The target is the chromosomal replication initiator DnaA C-terminal domain-containing protein from Sphingobacterium.

Target sequence: MIEPIIYVGLPTSQQNYISKNIESVFEAIFKTMGVSKSKLIGRSHFPLLVDSRIFFAWVLKNKFHFTSAQIAKELHRERTTISYYFEVFDARLETEPTFRRNHEAVLAELGRRF

Starting minibinder sequence: SRSERIIERAREQSLAEHRRRIAGQSPRRRELIGKIVLFRFHMALEYEGVPFAEIPAARREQKRLLEAIAAAQ

Predicted complex (target, then binder):
């Protein structure tokens, strides 16, 4: 995909910095979960893809302070979907060891990059 | 309608999952499972392209799901 997301009102250098960080998050998800950007923005509902989208959204919100609307644009999803990801996150983290382990792996990979 | 059938099926499937998962669980874990089941209901609607906010039947079926979850706690 070569369609950059434009954050209107920001200087070009800041837009490039934002795009680079987002690309690094996509790469971290690919390395840890095996899920490409094209699959993340696609329509498939497989559990691994849903989990990877939740982790992607969580990182953008908590590490880079993106809004739900901005994250929705990056994932080609509705803003309300992003809200559902955040509403379920703690429940899944508490009850699902595999989800928790994978979240930890994503954070570790991000720590090597940022 | 097709949307109403999809929504009803999603509620039925979500409730069946809830019943399977709460057996033998603590009150805390039953509460968390309820949240996860509600999430799956919304994901099923999104996968089928059903706009939850635009369809009154979707809100009614969500309420029925939440009431059934609460009754099982």

All structures and binding outcomes described here are computational predictions, and none comes from a laboratory measurement.

## Variant 1: H42R/A53P

With H42R/A53P, computed binding goes up, and this variant becomes the running best. In the binder's second helix, His42 packs against target Tyr84 and hydrogen-bonds to it. Arg42 keeps the packing and trades the hydrogen bond for a salt bridge to target Glu87. Loop position 53 has no stable target contact as either alanine or proline, while binder Tyr47 gains a backbone hydrogen bond with target Arg43. The salt bridge is a plausible cause, but this variant cannot separate the two mutations.

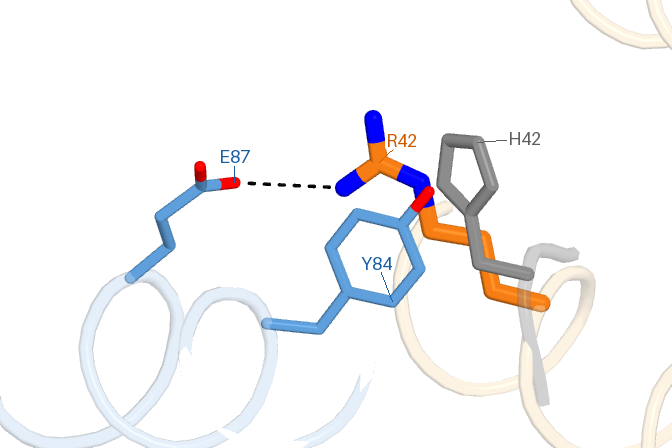
H42R beside target Tyr84 and Glu87, with the old side chain in gray, the new one in orange and target residues in blue. Each close-up shows one of several predicted models, with close polar atoms joined by dashes; the description keeps to bonds found in a majority of the models.

## Variant 2: L32T

L32T sends computed binding down sharply. Leu32, in the binder's second helix, rests against target Ala91, Glu94 and Thr95, and with threonine the binder can no longer be placed reliably. A shorter, polar, β-branched side chain probably fills this patch poorly and may also weaken the helix.

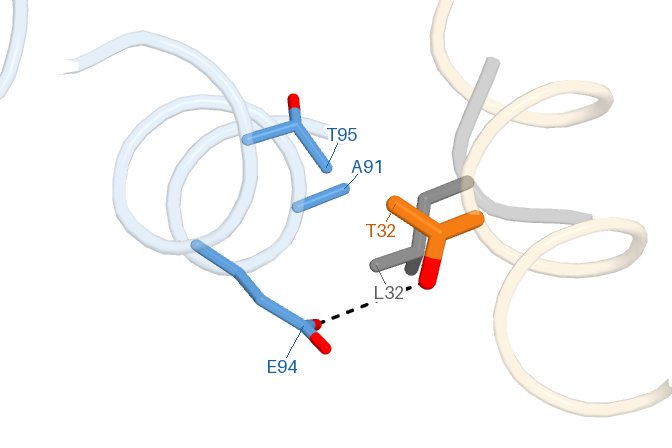
L32T with target Ala91, Glu94 and Thr95.

## Variant 3: R21H

R21H leaves computed binding essentially unchanged and is not carried forward. Arg21, in the binder's first helix, only grazes target Glu96, and histidine makes no lasting contact, so little is lost or gained at the interface.

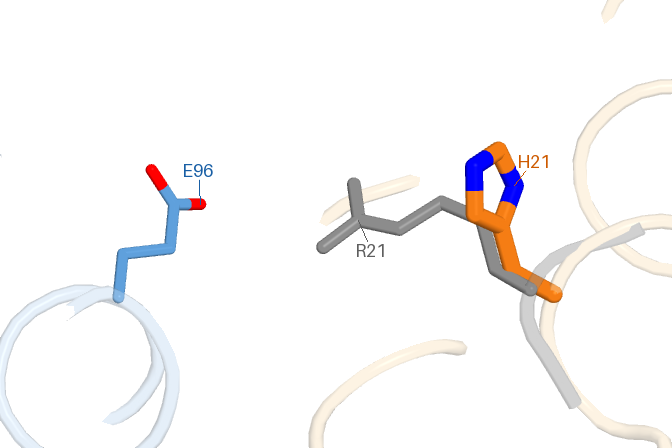
R21H near target Glu96.

## Variant 4: R29A

After R29A, computed binding goes down. Early in the binder's second helix, Arg29 lies against target Thr95 and hydrogen-bonds to its backbone. Alanine, with neither the reach nor a side-chain donor, loses both interactions, which likely explains the decline.

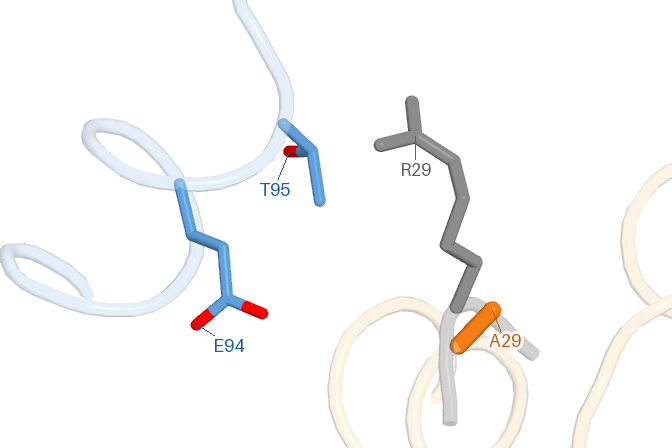
R29A beside target Glu94 and Thr95.

## Variant 5: Y47D

Y47D brings computed binding far down. Late in the binder's second helix, aspartate still touches target His45 as tyrosine does, but the backbone hydrogen bond with target Arg43 disappears. Neighboring binder Glu46 gains packing and a hydrogen bond with target His45 while losing its salt bridge to target Arg77. Another negative charge beside Glu46 may be unfavorable, as may aspartate's low helix propensity.

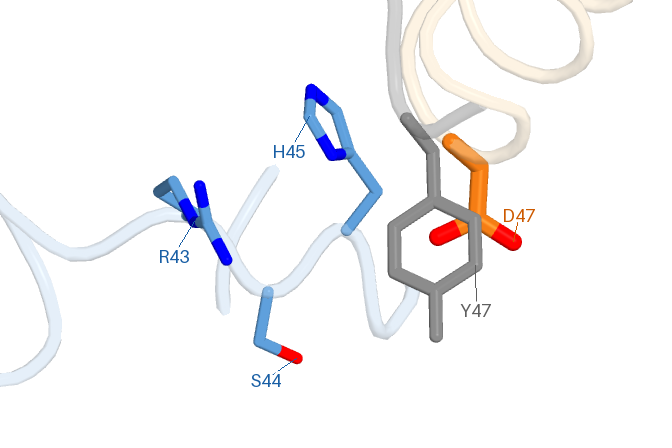
Y47D with target Arg43, Ser44 and His45.

## Variant 6: E48Y

For E48Y, computed binding goes down by a large margin. Neither side chain at this second-helix position holds a steady contact with the target, and the one change elsewhere is new packing between binder Phe52 and target Tyr84. The contacts do not explain the loss.

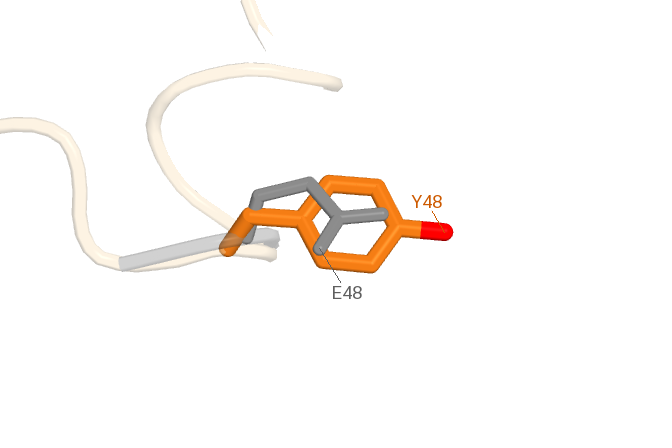
E48Y, with no target residue near enough to be drawn.

## Variant 7: M43Y

M43Y drives computed binding steeply down. Met43, in the binder's second helix, packs against target Tyr84, whereas the tyrosine variant has no dependable bound arrangement. A rigid aromatic ring may not fit a space to which flexible methionine can adapt.

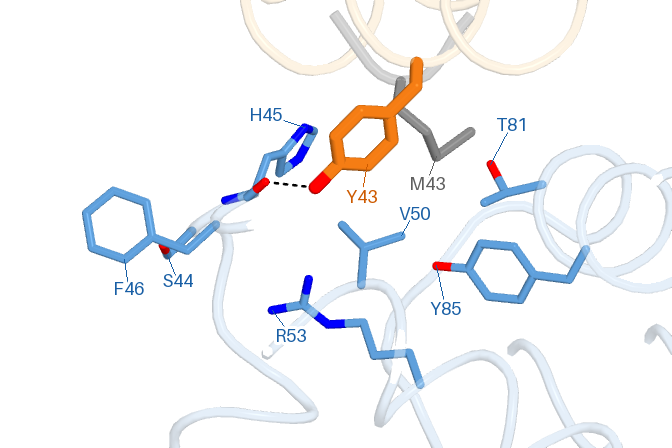
M43Y among target residues including His45, Val50, Thr81 and Tyr85.

## Variant 8: R42Y

With R42Y, computed binding goes far down. Binder Arg42 both lies against target Tyr84 and pairs with target Glu87. Tyrosine cannot supply that charge pair and its ring may fit poorly, although the modelled complex is too uncertain to assign new contacts.

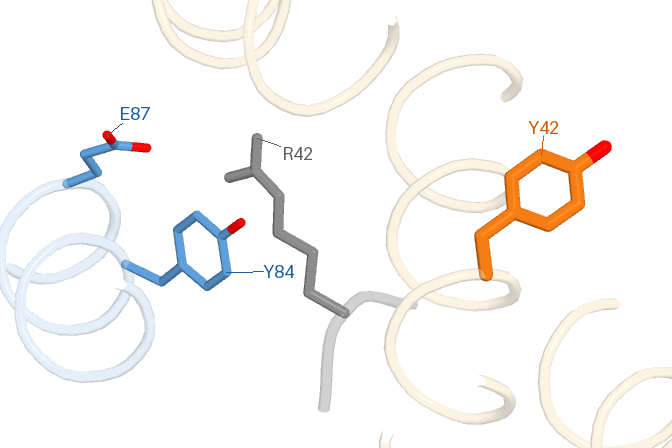
R42Y laid onto the running best's pose, beside target Tyr84 and Glu87.

## Variant 9: R42D

R42D also takes computed binding sharply down, and the binder's placement is again uncertain. Aspartate is probably too short to reproduce arginine's packing against target Tyr84, and in the earlier pose it would turn attraction to target Glu87 into repulsion.

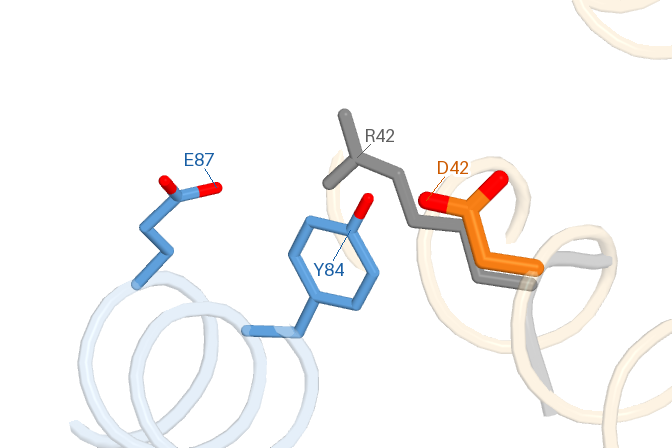
R42D superimposed on the running best's pose, with target Tyr84 and Glu87.

## Variant 10: R42M

Under R42M, computed binding goes down substantially. Methionine preserves the packing against target Tyr84 but forms no salt bridge with target Glu87. This suggests that a long, flexible side chain is not enough at binder position 42 and that the positive charge matters.

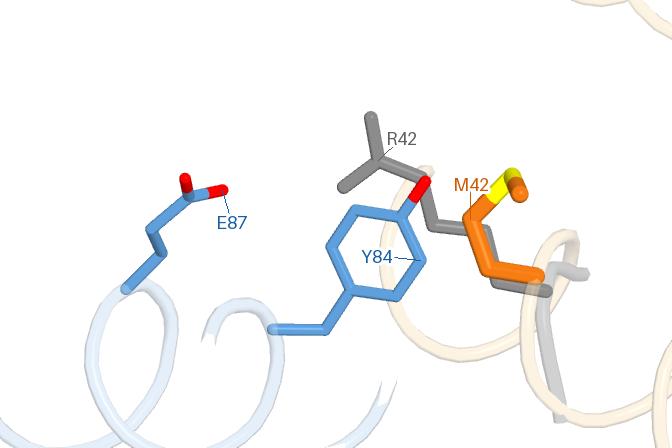
R42M next to target Tyr84 and Glu87.

## Variant 11: F39T/R42Y

Together, F39T/R42Y push computed binding far down and leave no trustworthy pose. Phe39, central in the binder's second helix, sits in a hydrophobic patch formed by target Val50, Ile54, Tyr84, Tyr85 and Val88. Threonine would be expected to cover much less of it. However, R42Y alone already causes a large loss, so the cost of F39T is unknown.

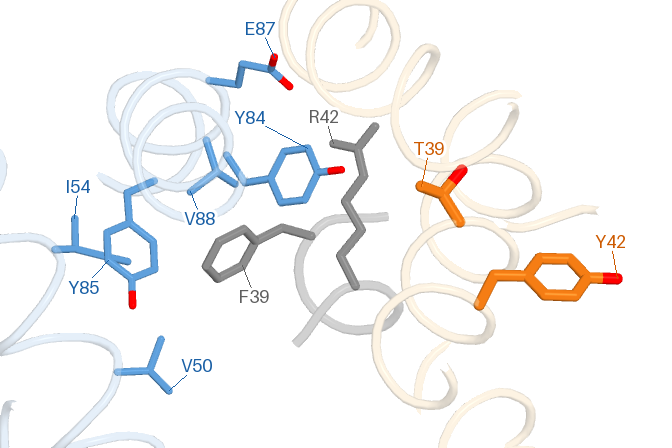
F39T/R42Y laid onto the running best's pose, with target Val50, Ile54, Tyr84, Tyr85, Glu87 and Val88.

## Variant 12: Y47A

Y47A moves computed binding up and joins H42R/A53P in the running best. Binder Ala47 still touches target His45, though the backbone hydrogen bond with target Arg43 is lost. Binder Glu46 gains packing and a hydrogen bond with target His45, and binder Phe52 settles against target Tyr84.

Removing the ring may let this end of the helix sit more snugly. Y47D yields the same new His45 contacts, however, so these alone cannot explain the gain. Unlike aspartate, alanine is neutral, favors helices and preserves the salt bridge from binder Glu46 to target Arg77, any of which may contribute.

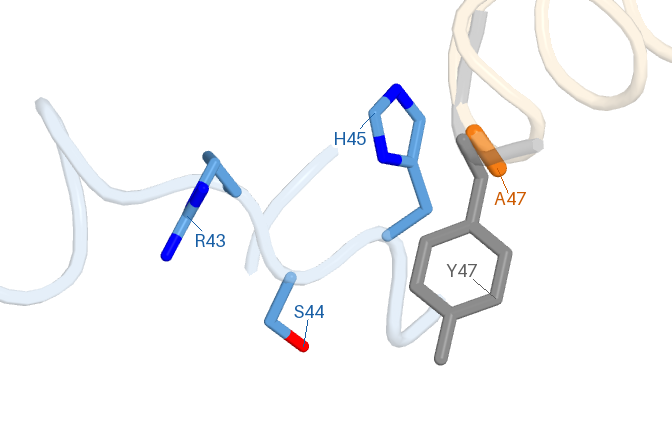
Y47A with target Arg43, Ser44 and His45.

## Variant 13: R42H

On the reversion R42H, computed binding goes down. Histidine packs against target Tyr84 but lacks the salt bridge to target Glu87. Binder Phe52 also loses its contact with Tyr84, and binder Arg40 comes close to the like-charged target Arg92. Because binder Pro53 stays in place, this variant isolates position 42 and supports a benefit from arginine itself.

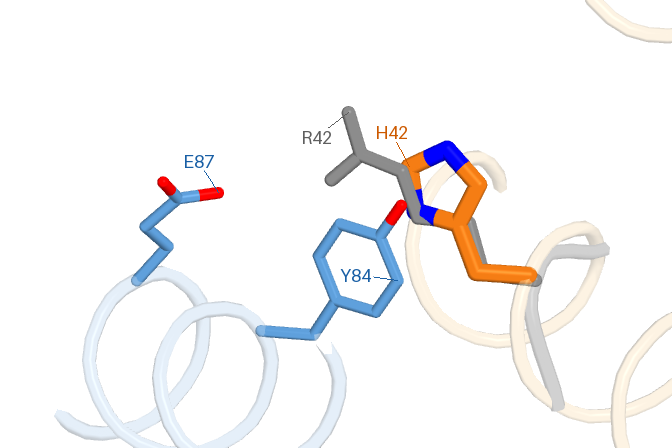
R42H beside target Tyr84 and Glu87.

## Variant 14: M43E

M43E pulls computed binding down heavily. Glutamate gives up methionine's packing against target Tyr84, instead touching target Val50 and hydrogen-bonding to target His45. Binder Glu46 loses both its own hydrogen bond to His45 and its salt bridge to target Arg77, while binder Arg40 gains a salt bridge to target Glu96. The new carboxylate probably pays a desolvation cost in these largely nonpolar surroundings and may compete with Glu46.

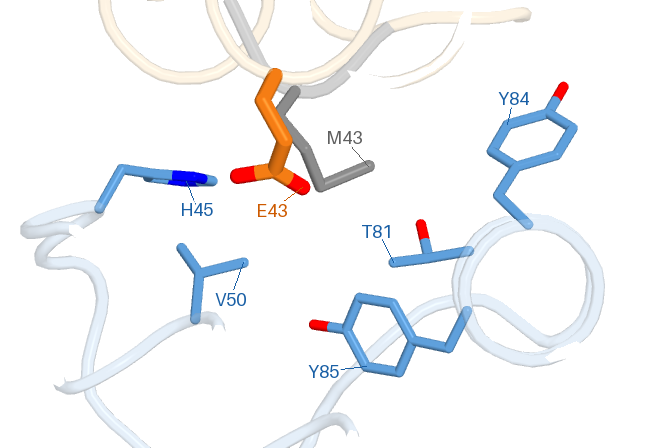
M43E among target His45, Val50, Thr81, Tyr84 and Tyr85.

## Variant 15: F52L

With F52L, computed binding goes up, and the mutation is added to the running best. In the loop after the binder's second helix, Phe52 packs against target Tyr84, which leucine only brushes. Binder Pro53 now rests on target Thr80, and binder Glu46 loses its salt bridge to target Arg77. The smaller side chain may let the loop settle more favorably, and that salt bridge appears dispensable here.

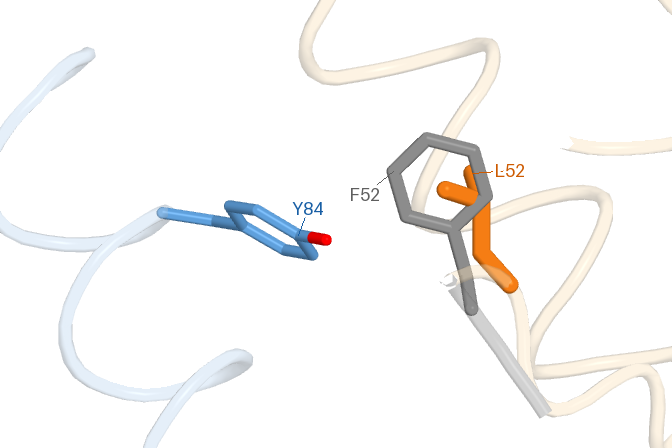
F52L near target Tyr84.

## Variant 16: R29M

R29M takes computed binding down. Methionine lies against target Thr95 just as arginine does, but farther along the helix binder Met43 loses contact with target Tyr85. Since alanine is also unfavorable at position 29, arginine's charged, hydrogen-bonding tip may matter, perhaps through attraction to nearby target Glu94.

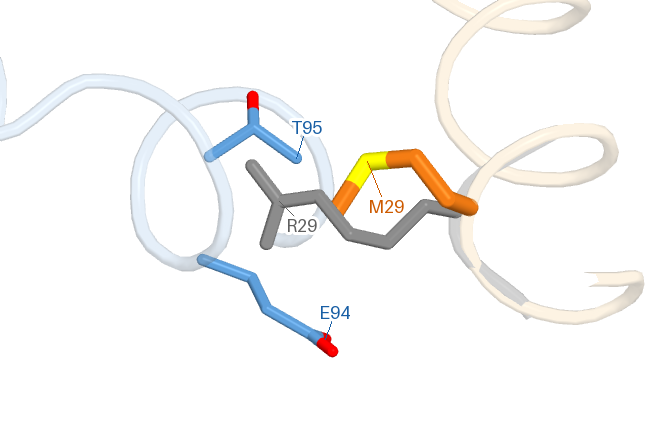
R29M beside target Glu94 and Thr95.

## Variant 17: R21H

When R21H is made in the current running best, computed binding goes down. Binder Arg21 has only a glancing contact with target Glu96, whereas His21 packs against target Tyr17 and the binder adopts a different pose. The loss may reflect that rearrangement more than any one contact. The same mutation is neutral in variant 3, so its effect appears to depend on the rest of the sequence.

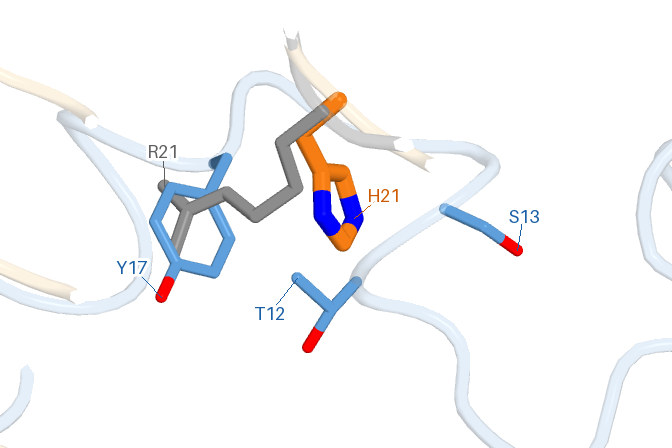
R21H with the previous binder laid onto the new pose, near target Thr12, Ser13 and Tyr17.

## Final design

The overall best is variant 15, carrying H42R/Y47A/F52L/A53P. Its computed binding is far above that of the starting design, and its interface is predicted with confidence.

Final sequence: SRSERIIERAREQSLAEHRRRIAGQSPRRRELIGKIVLFRFRMALEAEGVPLPEIPAARREQKRLLEAIAAAQ

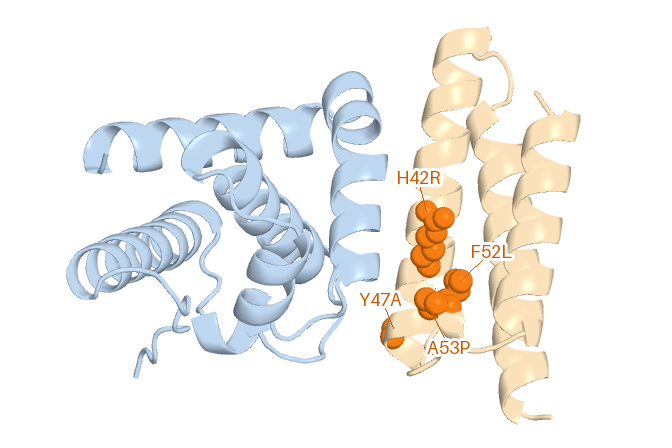
The final complex, with the target in pale blue, the binder in pale orange and side chains that differ from the start as orange spheres.

## What the predictions favor

The binder's second helix carries most of the predicted interface. At its center, the predictions favor nonpolar side chains: Phe39 in the patch around target Val50, Ile54 and Val88, and flexible Met43 against target Val50, Tyr84 and Tyr85. Earlier in the helix, binder Leu32, Lys35 and Ile36 cover the surface around target Ala91, Arg28 pairs with target Glu94, and Arg29 lies on target Thr95. Single mutations support Arg29, Leu32 and Met43, while the other roles are inferred from contacts.

Binder position 42 favors arginine, which combines packing on target Tyr84 with a salt bridge to target Glu87. Beyond it, binder Glu46 hydrogen-bonds to target Thr81 and Pro53 meets target Thr80, and the smaller, nonpolar Ala47 and Leu52 are preferred to the original aromatic residues.

The predictions argue against threonine at binder position 32, tyrosine or glutamate at 43, aspartate at 47, tyrosine at 48, and giving up arginine at 29 or 42. Histidine at 21 offers no predicted gain and can change the pose.